Scientist: What surface of the target does this minibinder cover?

Colleague: It lies across a sheet and neighbouring loops of a YdhG-like domain-containing protein from Dactylosporangium, a surface rich in aromatics, glycines and arginines. All structures and outcomes here are computed, not measured.

Scientist: The target sequence is MTGDGEPSGFEELLAEHCASIGALTRHLREVILAARPDLTERVYRGWPGLGFHHPSRGCIAAVYPARDHVSVGFEHGADLPDPHGLLEGTGRRLRYLRFKPDDSAPTHEHLIEYLALATA

The 64-residue binder starts as GPSREELEEELRFLVISLEYAIDEGADPETARRIREFLAGVSRGDPRELVREAERLLDEVDRKR

Folding the sequences together gives this model.
């Protein structure tokens, strides 16, 4: 039992999305927190998302729900190895995984692997 | 190159990173530039906005 409630503003972040996207967002949040209990989460409402902050390395990852998917972005994702070919993005810095409720990939095991790569 | 929609999605994630940089206590000059950028981010060419957001994050990284 984590004992933690959800961060301030998280319910409002999800309110614009359907139940399956909300459930997926909560699931991915729990996966990240279980894998990286050292990260601090923050909700940002201007450009809505749930960020995960490392005390010495800054923003490691962010979870952004969208209409039909949930993305997990990595701030320095362009520098990450991509062993499964799952990273998306075209910029100089960001890459992200896109999760859909009915897709078989990415899985939560993939997310844990890419989180480990992002912090290695 | 990337579509407008792809650039706008990229920009959304870059904005989250810039907001984190302010929360981390980026130096006052960098924080001021980030706030000015964010105030205008809903206006302009998304390709240019992505490039400027990336430059600001590069500056944050150099000063860490």
């Amino acid at each position: 039992m984590t004992g933690d409630g959800e961060p301030s503003g998280f319910e409002e972040l999800l309110a614009e999305h359907c139940a399956s996207i909300g459930a997926l967002t909560r699931h991915l949040r729990e996966v990240i927190l279980a894998a990286r209990p050292d990260l601090t989460e923050r909700v940002y409402r201007g450009w809505p998302g749930l960020g995960f902050h490392h005390p010495s390395r800054g923003c490691i990852a962010a979870v952004y729900p969208a209409r039909d998917h949930v993305s997990v972005g990595f701030e320095h994702g362009a520098d990450l190895p991509d062993p499964h070919g799952l990273l998306e993005g075209t910029g100089r810095r960001l890459r992200y995984l896109r999760f859909k409720p009915d897709d078989s990939a990415p899985t939560h095991e993939h997310l844990i692997e890419y989180l480990a790569l992002a912090t290695a | 190159g990337p579509s407008r929609e792809e650039l706008e999605e990229e920009l959304r994630f870059l904005v989250i990173s810039l907001e984190y940089a302010i929360d981390e206590g980026a130096d006052p000059e960098t924080a001021r530039r980030i706030r000015e950028f964010l105030a205008g981010v809903s206006r302009g060419d998304p390709r240019e906005l992505v490039r400027e957001a990336e430059r600001l994050l590069d500056e944050v990284d150099r000063k860490r």

Calling the best design so far the template, what does lysine in place of the binder's Arg12 do?

Colleague: Arg12, on helix 1, rests against the target's Trp47 and Tyr64. The modelled interface is essentially unchanged. Lysine keeps both contacts, probably because its long side chain can also lie along aromatic rings.

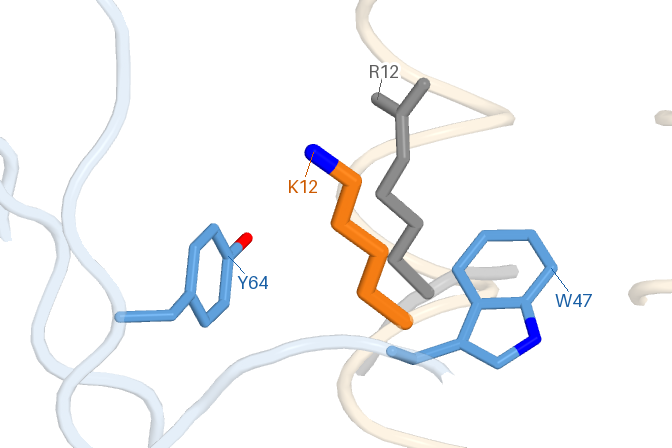
Lysine (orange) in place of binder Arg12 (gray), with target Trp47 and Tyr64 (blue). Throughout, dashed lines are the polar contacts of just the one model drawn; some don't hold up in repeat predictions, and the text doesn't count them.

Scientist: And isoleucine in place of Val15?

Colleague: Val15 touches the target's Trp47. The modelled interface holds steady. Isoleucine meets the same ring, so its extra carbon apparently adds little.

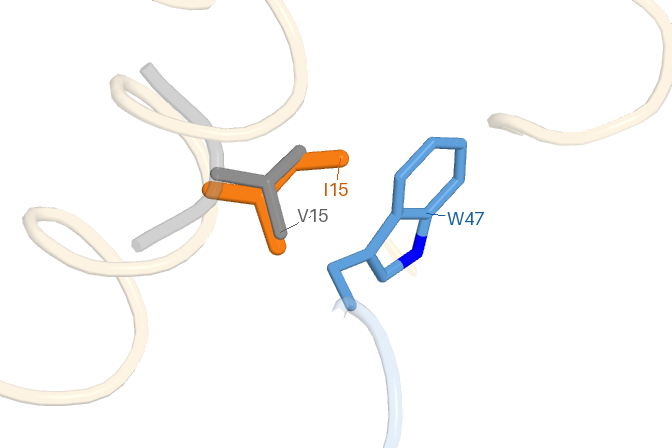
Isoleucine in place of Val15, beside target Trp47.

Scientist: What about isoleucine in place of Glu10?

Colleague: Glu10 hydrogen-bonds to the backbone of target Gly91 and touches Leu94 in the same loop. The modelled interface deteriorates. No reliable pose emerges, but an isoleucine side chain cannot form that bond, which may explain the loss.

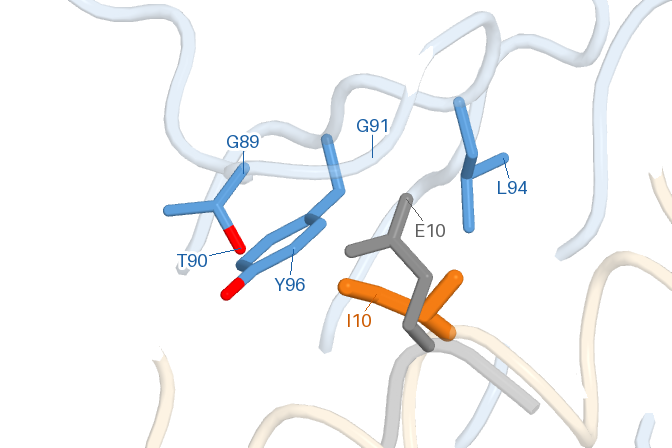
Isoleucine in place of Glu10, near target Gly91 and Leu94.

Scientist: Methionine in place of Glu10?

Colleague: The same Gly91 and Leu94 contacts are at stake, and the modelled interface deteriorates again, leaving the binder's placement uncertain. Flexible and branched hydrophobes both fall short, suggesting that polarity matters here.

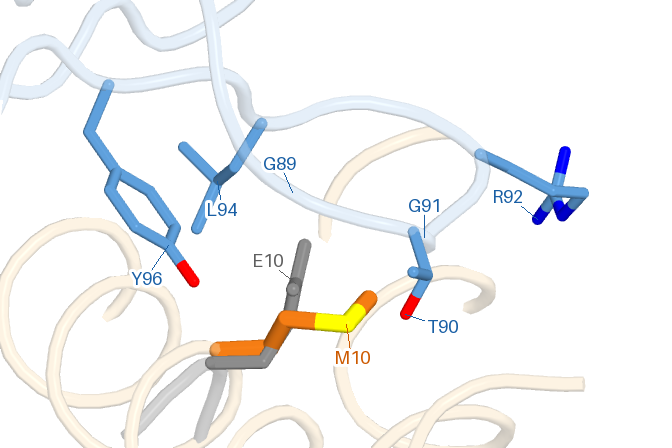
Methionine in place of Glu10, overlaid on the template's pose near target Gly91 and Leu94.

Scientist: Suppose we combine alanine in place of Glu8, histidine in place of Glu10, aspartate in place of Glu19 and asparagine in place of Asp58.

Colleague: On the target, Glu8 grazes Trp47, Glu10 holds Gly91, Glu19 touches Tyr44, and Asp58 forms salt bridges with Arg92 and Arg93. This variant's modelled interface deteriorates. There is no dependable pose; removing acids from beside that loop could be responsible, but no mutation is isolated.

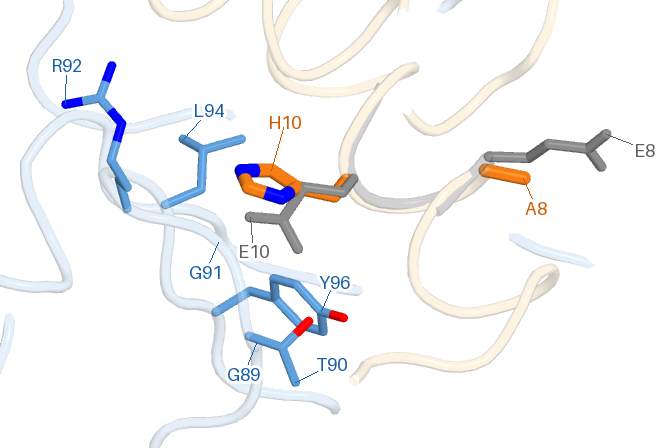
Histidine in place of Glu10 and alanine in place of Glu8, overlaid on the template's pose with target Gly91 and Leu94.

Scientist: What does isoleucine in place of Glu54 do?

Colleague: From helix 3, Glu54 lies against target Arg92 and Arg93, pairing with Arg92's charge and hydrogen-bonding to its backbone. The modelled interface deteriorates. The new contacts are uncertain, though isoleucine's inability to supply either polar interaction is a likely cause.

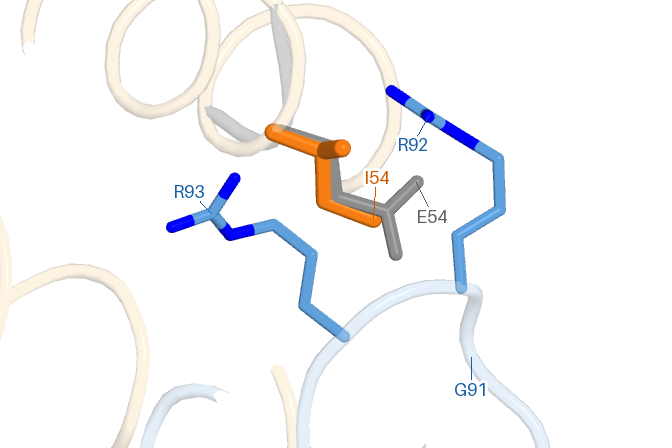
Isoleucine in place of Glu54, overlaid on the template's pose near target Arg92 and Arg93.

Scientist: Threonine in place of Asp23?

Colleague: Asp23 makes a salt bridge with target Arg42 and a hydrogen bond with Tyr44. The modelled interface fares about the same. Threonine hydrogen-bonds to Arg42, perhaps compensating for the lost interactions.

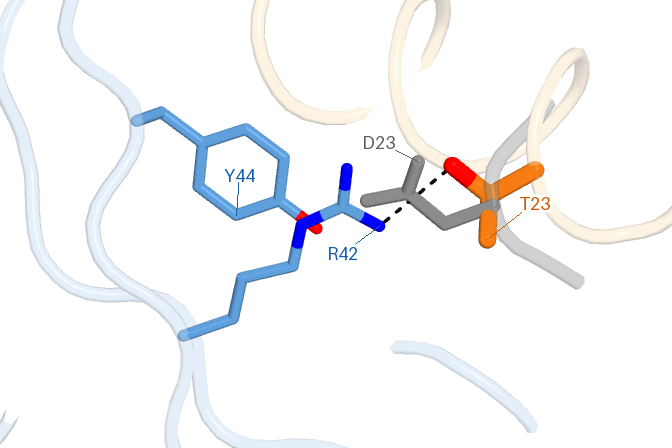
Threonine in place of Asp23, beside target Arg42 and Tyr44.

Scientist: How about isoleucine in place of Arg12, proline in place of Asp23, tyrosine in place of Glu24 and leucine in place of Asp58?

Colleague: Glu24 hydrogen-bonds to target His53; the others contact the target's aromatics and arginines as described. The modelled interface deteriorates sharply, with no trustworthy pose. Proline may distort helix 1 and leucine cannot form salt bridges, but the individual effects are unknown.

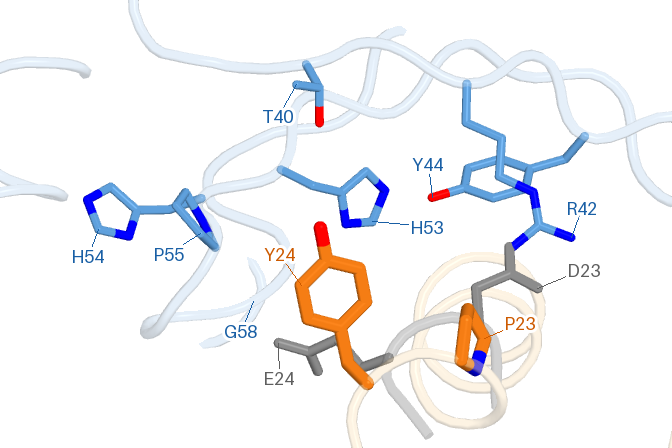
Tyrosine in place of Glu24 and proline in place of Asp23, near target Arg42, Tyr44 and His53.

Scientist: And arginine in place of Glu9, isoleucine in place of Leu14, aspartate in place of Glu24 and valine in place of Leu57?

Colleague: Glu9 pairs with target Arg98, Leu14 brushes Leu94, Glu24 meets His53, and Leu57 leans on Arg93. A large deterioration of the modelled interface follows. The pose is unresolved, so charge reversal and shortened side chains are only possible causes.

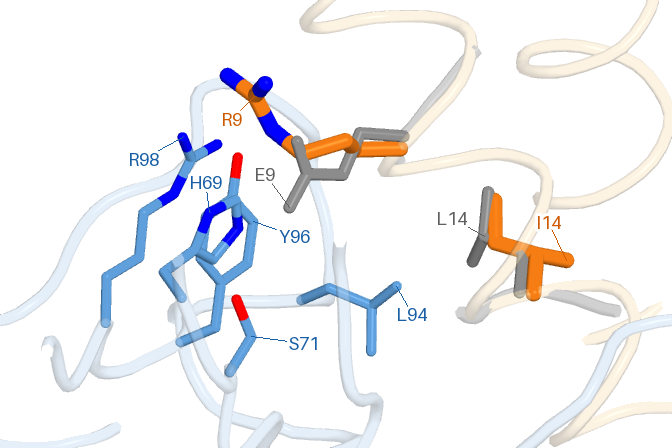
Arginine in place of Glu9 and isoleucine in place of Leu14, overlaid on the template's pose near target Leu94 and Arg98.

Scientist: Glutamine in place of Arg12?

Colleague: This is the arginine against target Trp47 and Tyr64. The modelled interface stays level. Glutamine keeps both contacts and hydrogen-bonds to the target's Pro48 backbone, so the positive charge seems dispensable.

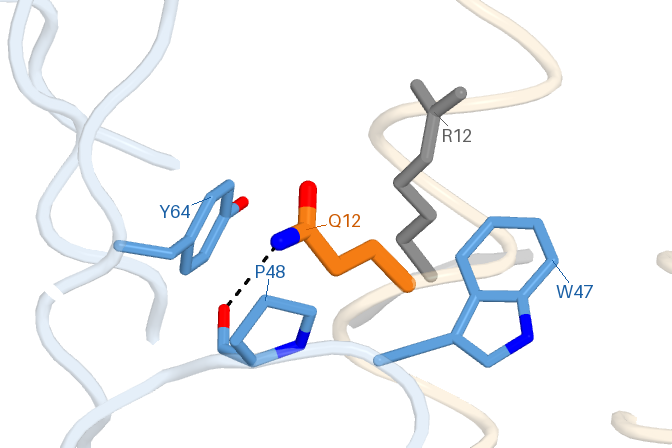
Glutamine in place of Arg12, with target Trp47, Pro48 and Tyr64.

Scientist: What of methionine in place of Glu54?

Colleague: That removes an acid paired with target Arg92, and the modelled interface deteriorates. No pose is reliable, but the matching isoleucine result points to lost polar interactions more than shape.

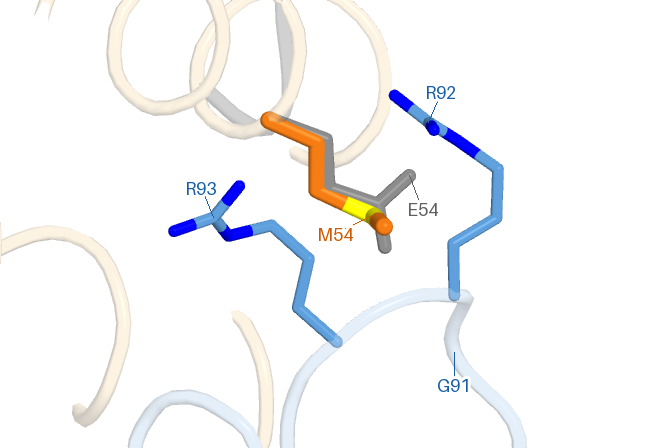
Methionine in place of Glu54, overlaid on the template's pose near target Arg92 and Arg93.

Scientist: Take lysine in place of Arg12, phenylalanine in place of Leu14, glutamine in place of Leu57 and glutamate in place of Arg64.

Colleague: Arg12 contacts target Trp47 and Tyr64, and Leu57 contacts Arg93; Leu14 only skims target Leu94, as Arg64 does Arg57 and Gly58. The modelled interface deteriorates, leaving no dependable contacts to explain why. Lysine alone is tolerated, which casts suspicion on the other mutations or the combination.

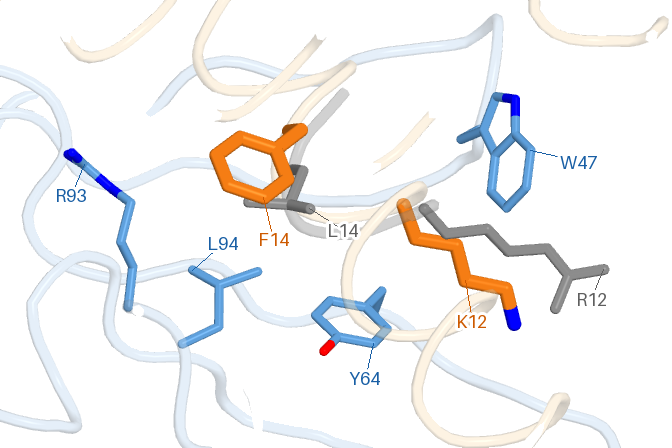
Lysine in place of Arg12 and phenylalanine in place of Leu14, with target Trp47, Tyr64, Arg93 and Leu94.

Scientist: Serine in place of Asp23?

Colleague: Asp23 engages target Arg42 and Tyr44. The modelled interface neither improves nor deteriorates appreciably. Like threonine, serine hydrogen-bonds to Arg42, suggesting that a small polar residue suffices.

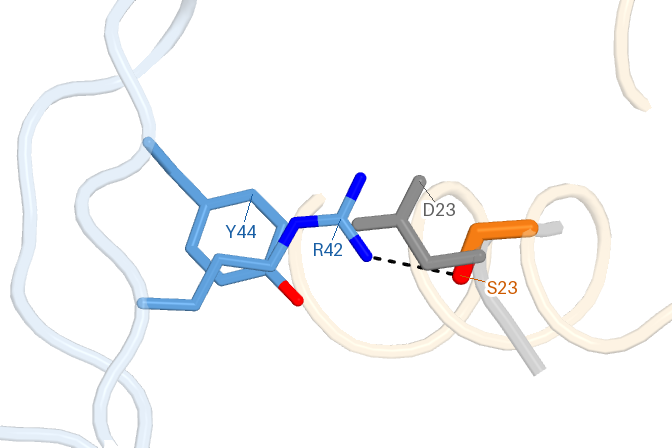
Serine in place of Asp23, beside target Arg42 and Tyr44.

Scientist: What about aspartate in place of both Glu10 and Phe13, glutamate in place of Asp23 and leucine in place of Arg64?

Colleague: Phe13 sits among target Tyr64, Ser71, Leu94 and Tyr96. Glu10 and Asp23 reach target Gly91 and Arg42 respectively, while Arg64 hardly makes contact. Here the modelled interface deteriorates, without a clear pose. A charge in Phe13's largely hydrophobic seat is plausibly costly, though that mutation is not isolated.

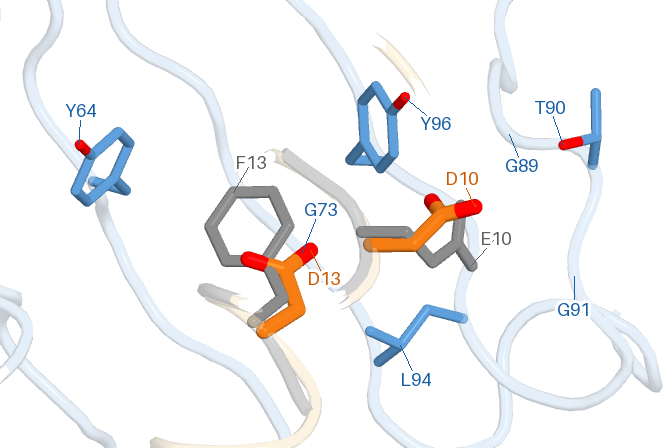
Aspartate in place of both Phe13 and Glu10, overlaid on the template's pose near target Tyr64, Gly91, Leu94 and Tyr96.

Scientist: And phenylalanine in place of Ser17?

Colleague: Ser17, on helix 1, touches target Glu75. The modelled interface improves greatly, and this variant replaces the starting design as the template. The ring reaches target Cys59, Ala61, Ala62, Phe74, Glu75 and Leu94, probably filling a mostly nonpolar hollow that serine leaves open. Binder Glu10 also gains a hydrogen bond to target Thr90.

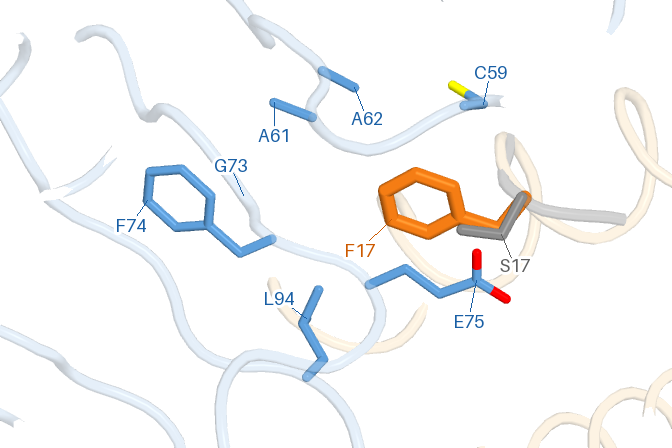
Phenylalanine in place of Ser17, among target Cys59, Ala61, Ala62, Phe74, Glu75 and Leu94.

Scientist: Keeping Phe17, what about arginine in place of Glu9, lysine in place of Arg12, leucine in place of Ile16 and aspartate in place of Arg55?

Colleague: In this template, Glu9 touches target Tyr64 and Tyr96 and hydrogen-bonds to His69 and Ser71. Arg12 meets target Trp47 and Tyr64, Ile16 meets Tyr44 and Ala62, and Arg55 grazes Arg92. The modelled interface improves, and all four mutations are kept.

Leu16 adds contacts with target Gly49, Gly51 and Tyr64, and Asp55 forms a salt bridge with Arg92. Lys12 retains its aromatic neighbours, while Arg9 hydrogen-bonds to target Tyr96 but approaches the like-charged Arg98. Closer packing and the new bridge may explain the gain, though no single mutation can be credited.

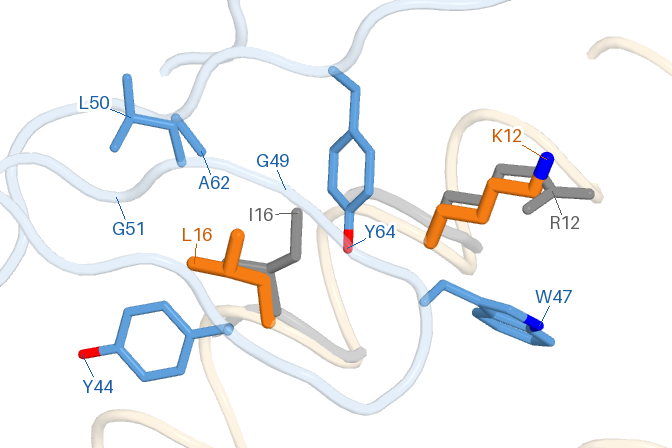
Leucine in place of Ile16 and lysine in place of Arg12, with target Tyr44, Trp47, Gly49, Gly51, Ala62 and Tyr64.

Scientist: Which design is best overall?

Colleague: The one carrying Arg9, Lys12, Leu16, Phe17 and Asp55. Its interface is confidently predicted and greatly improved over the start: GPSREELERELKFLVLFLEYAIDEGADPETARRIREFLAGVSRGDPRELVREAEDLLDEVDRKR

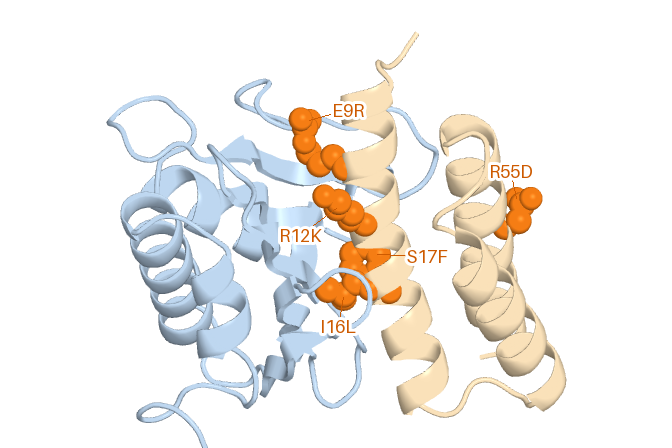
The final complex, with the target pale blue, the binder pale orange and the mutated side chains as orange spheres.

Scientist: So what does this target want from a binder?

Colleague: The predictions favor a hydrophobic helix face, with binder Phe13, Leu16, Phe17 and Tyr20 against the sheet; the aromatic ring at 17 is the only isolated gain. They also favor Glu10 beside the target's Thr90 loop, and acids at binder positions 54, 58 and perhaps 55 facing target Arg92 and Arg93. Binder position 12 tolerates lysine or glutamine, 15 isoleucine, and 23 serine or threonine. They argue against hydrophobic replacements at 10 and 54 and, less certainly because those mutations come in groups, against charge at 13, proline at 23 or losing the acid at 58.